Substitutions in an antibody Fv modelled against a Bacteroidales acyl carrier protein

A serine at the start of a helix, flanked by an aspartate and an isoleucine, is the most distinctive residue of this site on the target, an acyl carrier protein from Bacteroidales. In this family, that serine carries the phosphopantetheine arm. Nothing was measured experimentally; all structures and effects on binding were predicted by computation.

Target sequence: MTREDIIAKVNSLLAEEFEIEESEFAPDANLKDTLQLDSINLVDLIALVQFNYKVTIPVEDLKKIQTFDNLYDYIFEHQAA

Starting Fv: VH: QVQLVQSGAEVKKPGSSVKVSCKASGGSSFLEEFSWVRQAPGQGLEWMGWIFSLLDSTNYAQKFQGRVIITADESSNTAYMELNSLKSEDTAVYYCAKLEFIRDEDGGITGVTGLEIWGQGTMVTVSS VL: DIVLTQTPLSLPVSLGDQASISCRSSQSFVDRRGETHLHWYLQKPGQSPKLLIYKVSNRASGVPDRFSGSGSGTDFTLKISRVEAEDLGVYFCSQLLDNGIVTFGAGTKLELK

Computed backbone of the complex, before any changes:
Amino acid sequence: MTREDIIAKVNSLLAEEFEIEESEFAPDANLKDTLQLDSINLVDLIALVQFNYKVTIPVEDLKKIQTFDNLYDYIFEHQAA
Amino acid sequence: QVQLVQSGAEVKKPGSSVKVSCKASGGSSFLEEFSWVRQAPGQGLEWMGWIFSLLDSTNYAQKFQGRVIITADESSNTAYMELNSLKSEDTAVYYCAKLEFIRDEDGGITGVTGLEIWGQGTMVTVSS
Amino acid sequence: DIVLTQTPLSLPVSLGDQASISCRSSQSFVDRRGETHLHWYLQKPGQSPKLLIYKVSNRASGVPDRFSGSGSGTDFTLKISRVEAEDLGVYFCSQLLDNGIVTFGAGTKLELK
Repeated sequence: MTREDIIAKVNSLLAEEFEIEESEFAPDANLKDTLQLDSINLVDLIALVQFNYKVTIPVEDLKKIQTFDNLYDYIFEHQAA
Repeated sequence: QVQLVQSGAEVKKPGSSVKVSCKASGGSSFLEEFSWVRQAPGQGLEWMGWIFSLLDSTNYAQKFQGRVIITADESSNTAYMELNSLKSEDTAVYYCAKLEFIRDEDGGITGVTGLEIWGQGTMVTVSS
Repeated sequence: DIVLTQTPLSLPVSLGDQASISCRSSQSFVDRRGETHLHWYLQKPGQSPKLLIYKVSNRASGVPDRFSGSGSGTDFTLKISRVEAEDLGVYFCSQLLDNGIVTFGAGTKLELK
């Protein structure tokens, strides 16, 4: 998928899952604050991404994923398995 | 094996503060959620709050809101609990405990456990 | 306030007995993955609590299969098929709720008659 396709799909998935308008998903916005993440719904986020994009997000990589742009970049870079 | 080692027992006067440390060793990651749980003599377990360092997030039980501060230093794998304005009713054993991420074969996160790893406890005595 | 009510508060047994401990929550919470974060702990005298069962029915590492958990909604049960001396102590249920708050039940003391 192109980066643009990733953005469109992931934003749609997250908006539906977390019941938040896509207009709140600025590329430099913090994922934690925008999605109001806690330990349970962080697992929901990770599971959603892993399933829909066939990627693996190990615990060690989670600190790399702070903003929406970080998430899009991570998916784009790891999807080519 | 992950181990949680807490700082030693403390005797405090009413109105003072205490800061208990909890050092994690032997684990693959210090990114999971840490809770602080206390137990007054002869009483049950009382959850005080948690810190989730990965998300820079804390949550406190309403009873302790405004008196407790939970922090973590990832570089030293140490969590801290500070309880201010101590009263005799704060005399208790204070435990740190952490949950674990459940991982699949590729290391991907699939869930969380309960409070799986517990420290040995720290006795804090508040007396005049 | 969210309350976990454990019954009984004291459970005298003979070794080899079956034991059953109830935990009732004043609030139900099931996460988006369909899971309930209801856990059971054992605290032996002078020791830290130990996780026995997580998320209703999953045995923690090293926990014998004589321990089983069950339940749904607001009603949960811990069973011990044959009580051994090492099982004596205080059992606590605990629940993570939708607002991120953790609560503990008051405990059930499993003790010899």

Numbering is sequential along each chain. Antibody residues are marked VH or VL, and unmarked residues belong to the target. In the starting model, VH CDR2 lay against K32, D38, the serine S39, L42, L62 and K63, while VH CDR3 reached I46, V59, E60 and L62. VL surrounded I40 and extended to E17 and D44. Each round was built on the best design so far and compared with it.

Round 1 combined VH E33N (CDR1), VH F52I (CDR2) and VH G107L (CDR3), and came out behind in the prediction. The glutamate had hydrogen-bonded to S39, which the shorter asparagine only grazed. The isoleucine kept the phenylalanine's contacts with D38 and S39 but fell short of L42. The leucine made a backbone hydrogen bond to Q50, evidently too little to compensate. No single substitution could be blamed, and all were dropped.

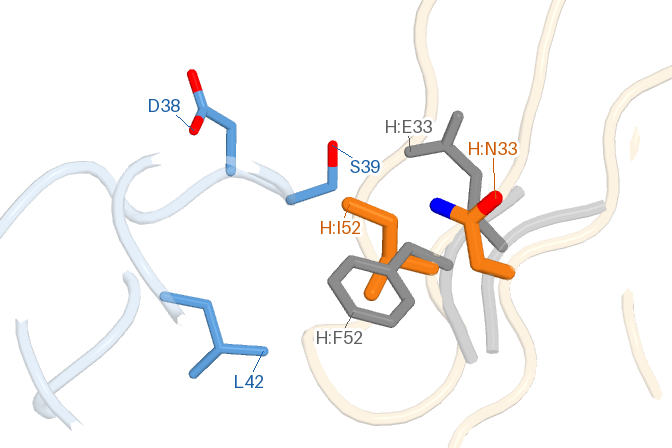
VH F52I and VH E33N near D38, S39 and L42, with old side chains in gray, new ones in orange and target residues in blue. Throughout, dashed lines are the polar contacts of just the one model drawn; the description keeps to bonds found in a majority of the models.

In round 2, VH L31N and VH F34V in CDR1, with VH R103Y in CDR3, were predicted to be tolerated, leaving the ranking about the same. The asparagine retained the leucine's contact with V59 but lost K63, and neither residue at VH 34 engaged the target steadily. The tyrosine gave up the arginine's salt bridge to E60 and only brushed V59. These contacts may have mattered little, or opposing effects may have cancelled. The starting design was retained.

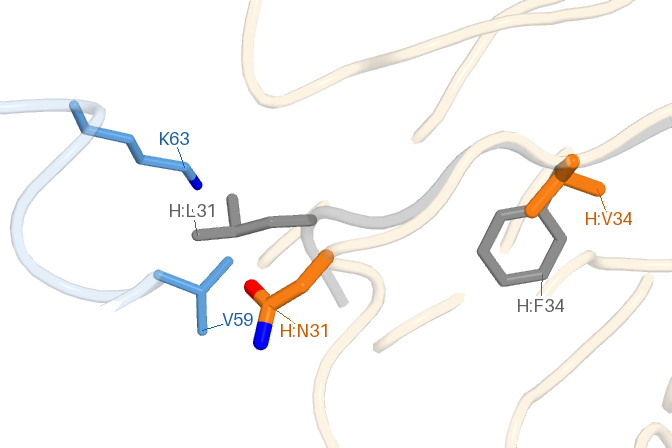
VH L31N and VH F34V, shown with V59 and K63.

Round 3 made VH G107E alone, and predicted affinity was lower. The glycine had sat lightly beside the stretch from T56 to V59. The glutamate made only a faint contact with Q50, and VH R103 lost its hold on V59. An unpartnered carboxylate may be poorly suited to this acidic target, and it was not kept.

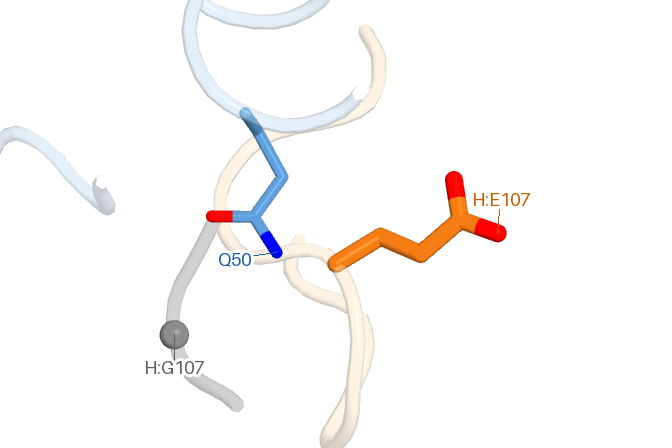
VH G107E beside Q50, with the old binder laid onto the new pose.

VH F101S, in round 4, was predicted to destabilize the complex severely. This CDR3 phenylalanine had rested against V59, and with serine the Fv could no longer be placed reliably. The large ring probably filled space at the interface or supported its loop in a way that a small polar residue could not. The phenylalanine stayed.

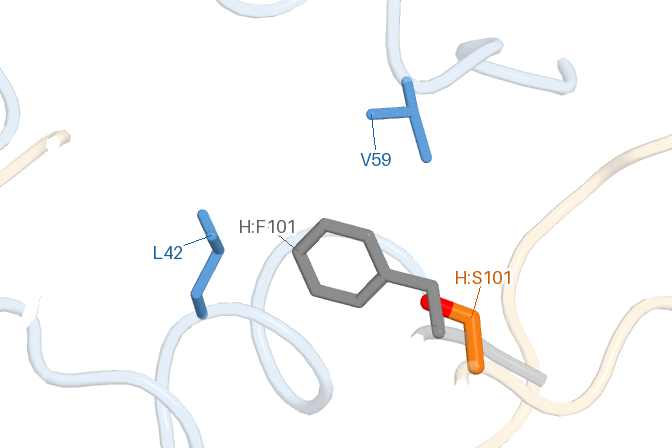
VH F101S, shown with L42 and V59.

Round 5 brought together VH F52Q and VH L54S in CDR2 and VL R32K in CDR1; the design ranked worse and was discarded. VH F52 had covered D38, S39 and L42, and VH L54 had met L62 and K63. VL R32 had formed a salt bridge with D44 and a hydrogen bond to the E17 backbone. The new pose was too uncertain to interpret. Loss of nonpolar surface and loss of the arginine's broad hydrogen-bonding group were both plausible causes.

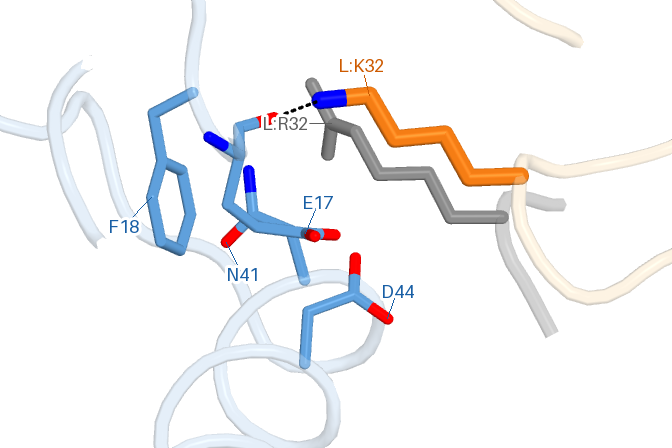
VL R32K, shown with E17, F18, N41 and D44.

With VH F101Y in round 6, predicted affinity was essentially unchanged. The tyrosine lay against V59 as the phenylalanine had. Nearby contacts shifted: VH F30 replaced VH L31 at V59, VH F52 left S39, and VL N99 gained a backbone hydrogen bond to D38. Set beside the serine result, this suggested that the ring mattered and the added hydroxyl offered no net benefit. It was not adopted.

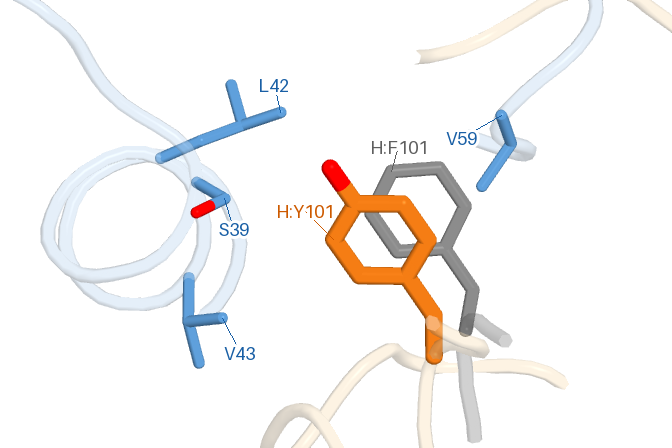
VH F101Y among S39, L42, V43 and V59.

Round 7 introduced VH D106T and VH T110Y in CDR3 with VL H37I in CDR1, a set predicted to be highly damaging. The two VH residues had only skimmed T56 and V43, respectively, while the histidine had pressed against I40. No dependable pose emerged afterwards. Crowding by the tyrosine or removal of the histidine could have contributed, but the effects were inseparable and the set was dropped.

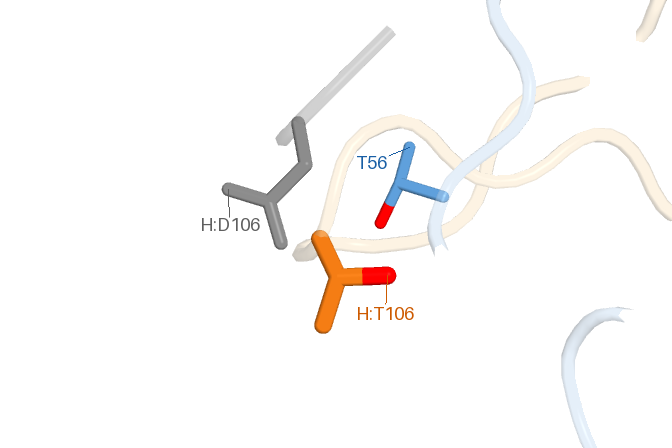
VH D106T, shown with T56.

Round 8 comprised VH G107N, VL F29W (CDR1) and VL G100D (CDR3), which together were predicted to stabilize the complex. The asparagine, unlike the glycine, settled against P58 and hydrogen-bonded to E60. Neither original VL residue had made steady contact, but the larger tryptophan reached I40, and the aspartate hydrogen-bonded to both the side chain and backbone of S39. A carboxylate suits the exposed amide groups at the start of a helix, which may have offset its closeness to the like-charged D38. VH E33 lost its own bond to S39, while VH F101 and VH V112 gained contact there. All three substitutions entered the best design so far, with the credit shared.

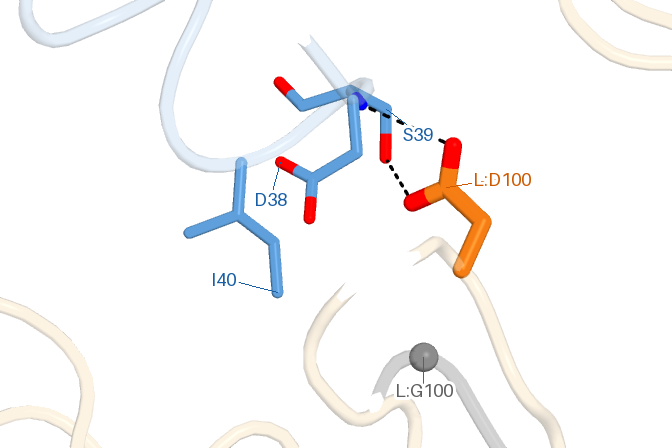
VL G100D beside D38, S39 and I40.

In round 9, VL H37L came out behind in the prediction and was not retained. Leucine touched I40 just as histidine had, and VL D98 came close to the similarly charged D38. The contacts did not clearly explain the loss, although the histidine's flat, polar ring may have fitted its surroundings better than an aliphatic chain.

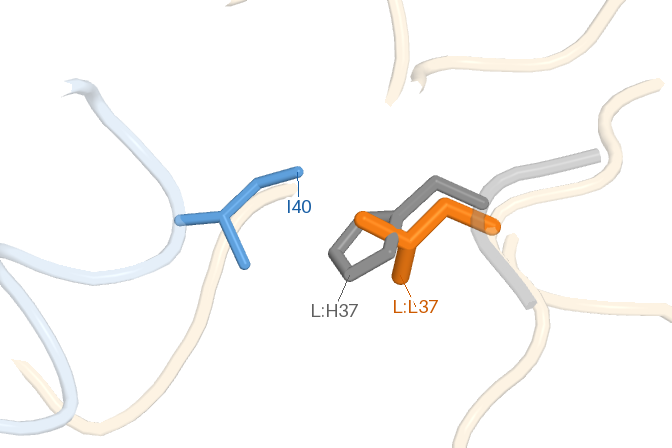
VL H37L next to I40.

Predicted affinity was higher after VH G108A in round 10. The CDR3 glycine had grazed T56, and the alanine added only glancing contacts with I46, I57 and P58. However, neighbouring VH N107 gained a backbone-to-backbone hydrogen bond with V59, while VH F101 lost contact with L42. Alanine restricts backbone freedom, so it may have steadied the loop in a suitable shape. It was carried forward.

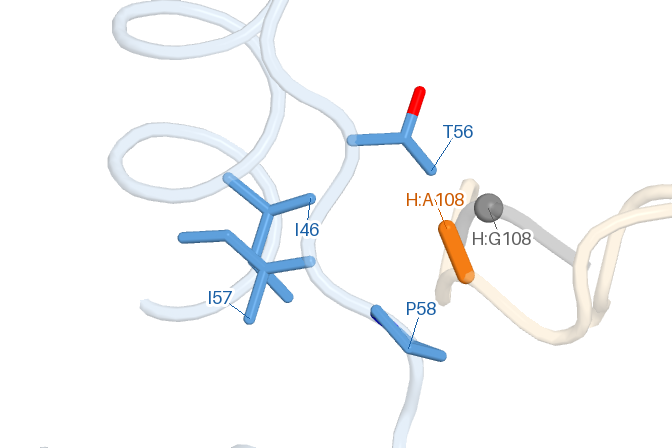
VH G108A, shown with I46, T56, I57 and P58.

Round 11 combined VH F52D, VH D104G and VH A108V, and was predicted to be about neutral. The new aspartate exchanged the phenylalanine's contacts around S39 and L42 for a salt bridge with K32, which VH E33 also engaged. The valine rested against T56, and the CDR3 glycine gave up a marginal contact with Q50. Elsewhere, the salt bridge from framework residue VH E74 to K63 disappeared. Gains and losses apparently balanced, and the best design so far stood.

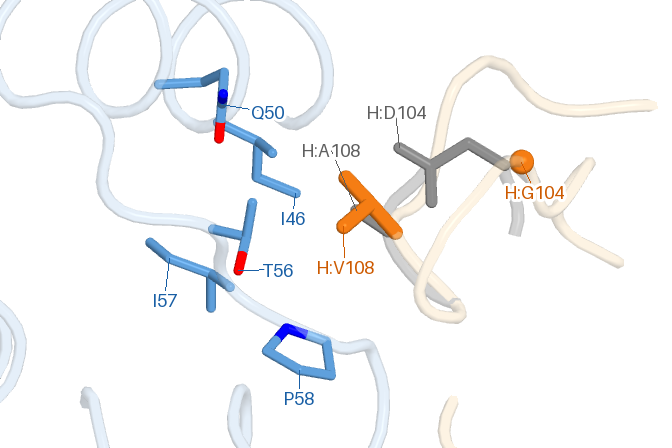
VH A108V and VH D104G, shown with I46, Q50, T56, I57 and P58.

Round 12 made VL L96K in CDR3, which was predicted to be damaging. The lysine kept the leucine's contact with I40 and added a hydrogen bond to S39, as did VH E33, while VL R32 lost contact with D44. The cost of burying a charge beside the nonpolar I40 may have outweighed the new bonds. Leucine was kept.

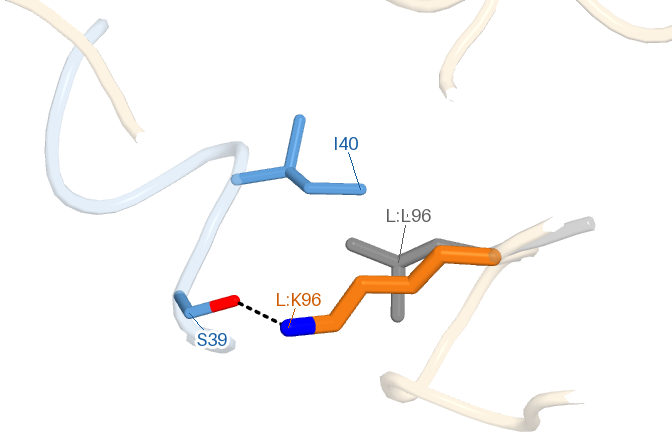
VL L96K beside S39 and I40.

In round 13, VH D106Y, VH G111A and VL D98E, all in the CDR3 loops, were jointly predicted to be advantageous. The tyrosine lay against T56, which the aspartate had only brushed. The other two positions remained in marginal contact with V43 and D38, respectively. VH V112 gained contact with I40, and VL R32 drew away from D44. Replacing an acid with a ring that could reach the target was a plausible source of the gain, though it was not isolated. All three were carried forward.

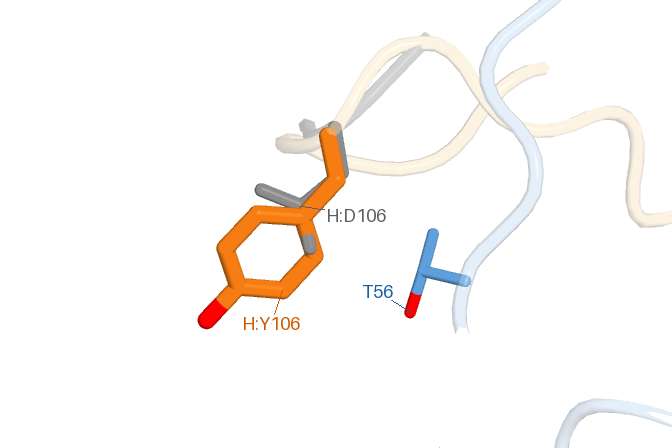
VH D106Y next to T56.

Round 14 made VH R103Y by itself, and the design ranked better. Both residues contacted V59, and VH L31 lost its contact there, so the contacts alone did not explain the gain. In round 2 the same substitution had come with two others and had cost a salt bridge to E60. By now the arginine no longer made that bridge, and a ring may have been the better partner for the valine. The tyrosine joined the best design so far.

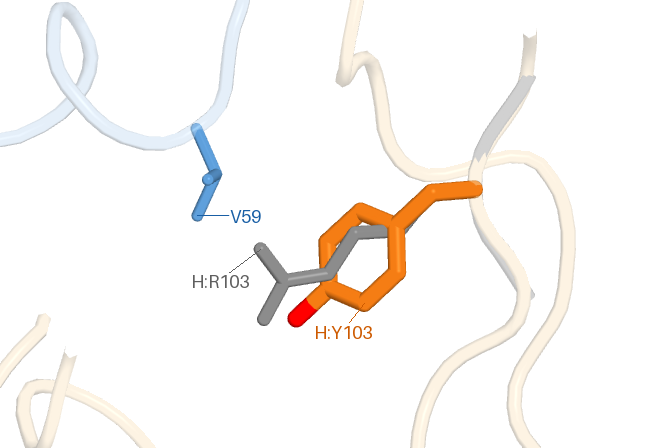
VH R103Y beside V59.

Round 15 combined VH N107I, VH A111G and VL D100N, and came out far behind in the prediction. The isoleucine preserved the backbone bond with V59 but could not hydrogen-bond to E60, while the glycine skimmed V43 as the alanine had. The VL asparagine kept both kinds of hydrogen bond to S39 and removed the charge near D38, but lost close packing with those residues. VH F52 also left S39, and VH L55 left L37. The lost E60 bond, a looser loop or weaker neutral hydrogen bonds could each have contributed. None of the three was kept.

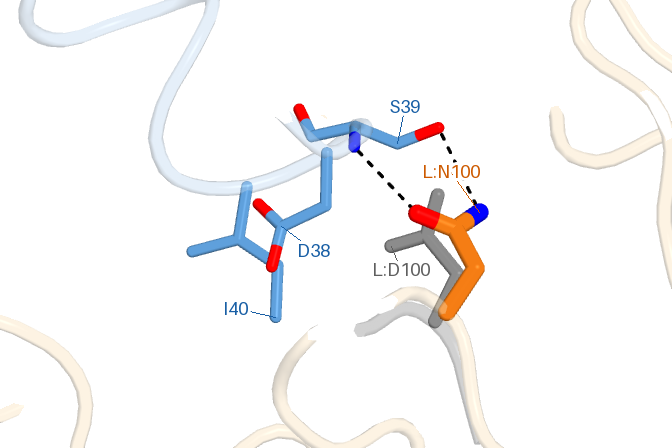
VL D100N, shown with D38, S39 and I40.

VH F101D, in round 16, was predicted to destabilize the complex and was discarded. The phenylalanine by then lay against S39, whereas the aspartate made no steady contact. VH V112 lost I40, although VH E33 regained its bond to S39 and VH F52 its contact with D38. As with serine, a small polar residue seemed unable to replace the ring.

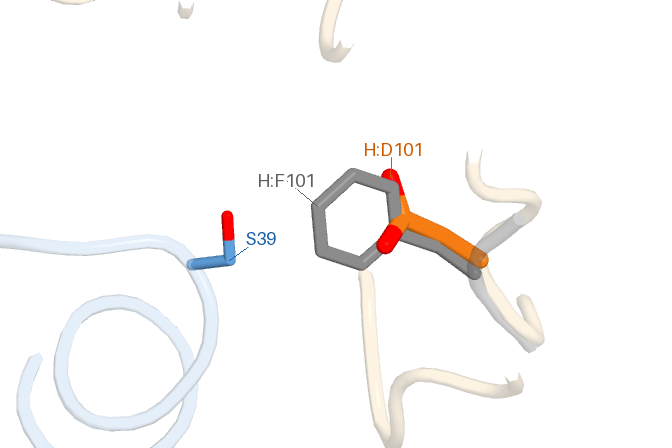
VH F101D, shown with S39.

The best design overall was that of round 14, which ranked far better than the start and had a confidently predicted interface. It carried VH R103Y, VH D106Y, VH G107N, VH G108A, VH G111A, VL F29W, VL D98E and VL G100D.

Final Fv: VH: QVQLVQSGAEVKKPGSSVKVSCKASGGSSFLEEFSWVRQAPGQGLEWMGWIFSLLDSTNYAQKFQGRVIITADESSNTAYMELNSLKSEDTAVYYCAKLEFIYDEYNAITAVTGLEIWGQGTMVTVSS VL: DIVLTQTPLSLPVSLGDQASISCRSSQSWVDRRGETHLHWYLQKPGQSPKLLIYKVSNRASGVPDRFSGSGSGTDFTLKISRVEAEDLGVYFCSQLLENDIVTFGAGTKLELK

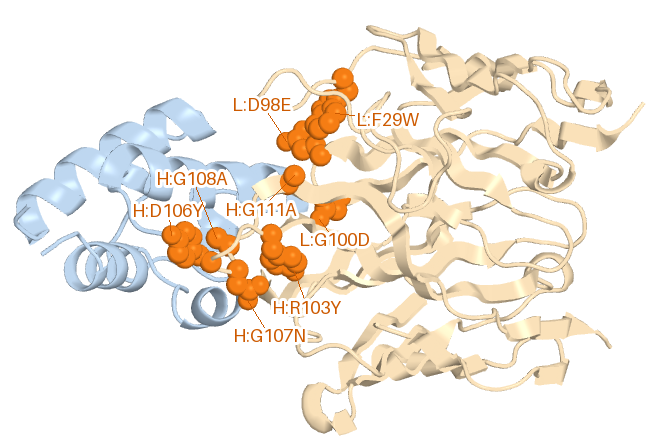
The whole final complex, with the target in pale blue, the binder in pale orange and side chains that differ from the start as orange spheres.

The predictions favored a binder that enclosed S39 and I40 while laying VH CDR3 along the stretch from T56 to E60. At S39, the preferred arrangement was a hydrogen-bonding aspartate at VL 100 and an aromatic ring at VH 101. I40 was surrounded by largely uncharged side chains, including VL W29, VL H37, VL L96 and VH V112. Along the other stretch, the models favored tyrosine at VH 103 against V59 and alanine at VH 108. Tyrosine at VH 106 for T56 and asparagine at VH 107 for E60 were also favored, though, like VL W29 and VL D100, only as parts of combinations. VH I109 covered I46 and V59, nonpolar VH CDR2 residues met L37, L42 and L62, and salt bridges joined VL R33 to D44 and VH E74 to K63.

The single substitutions argued against small polar residues at VH 101, glutamate at VH 107, leucine at VL 37 and lysine at VL 96. An extra hydrogen bond or salt bridge did not by itself raise predicted affinity when it came at the expense of a nonpolar side chain.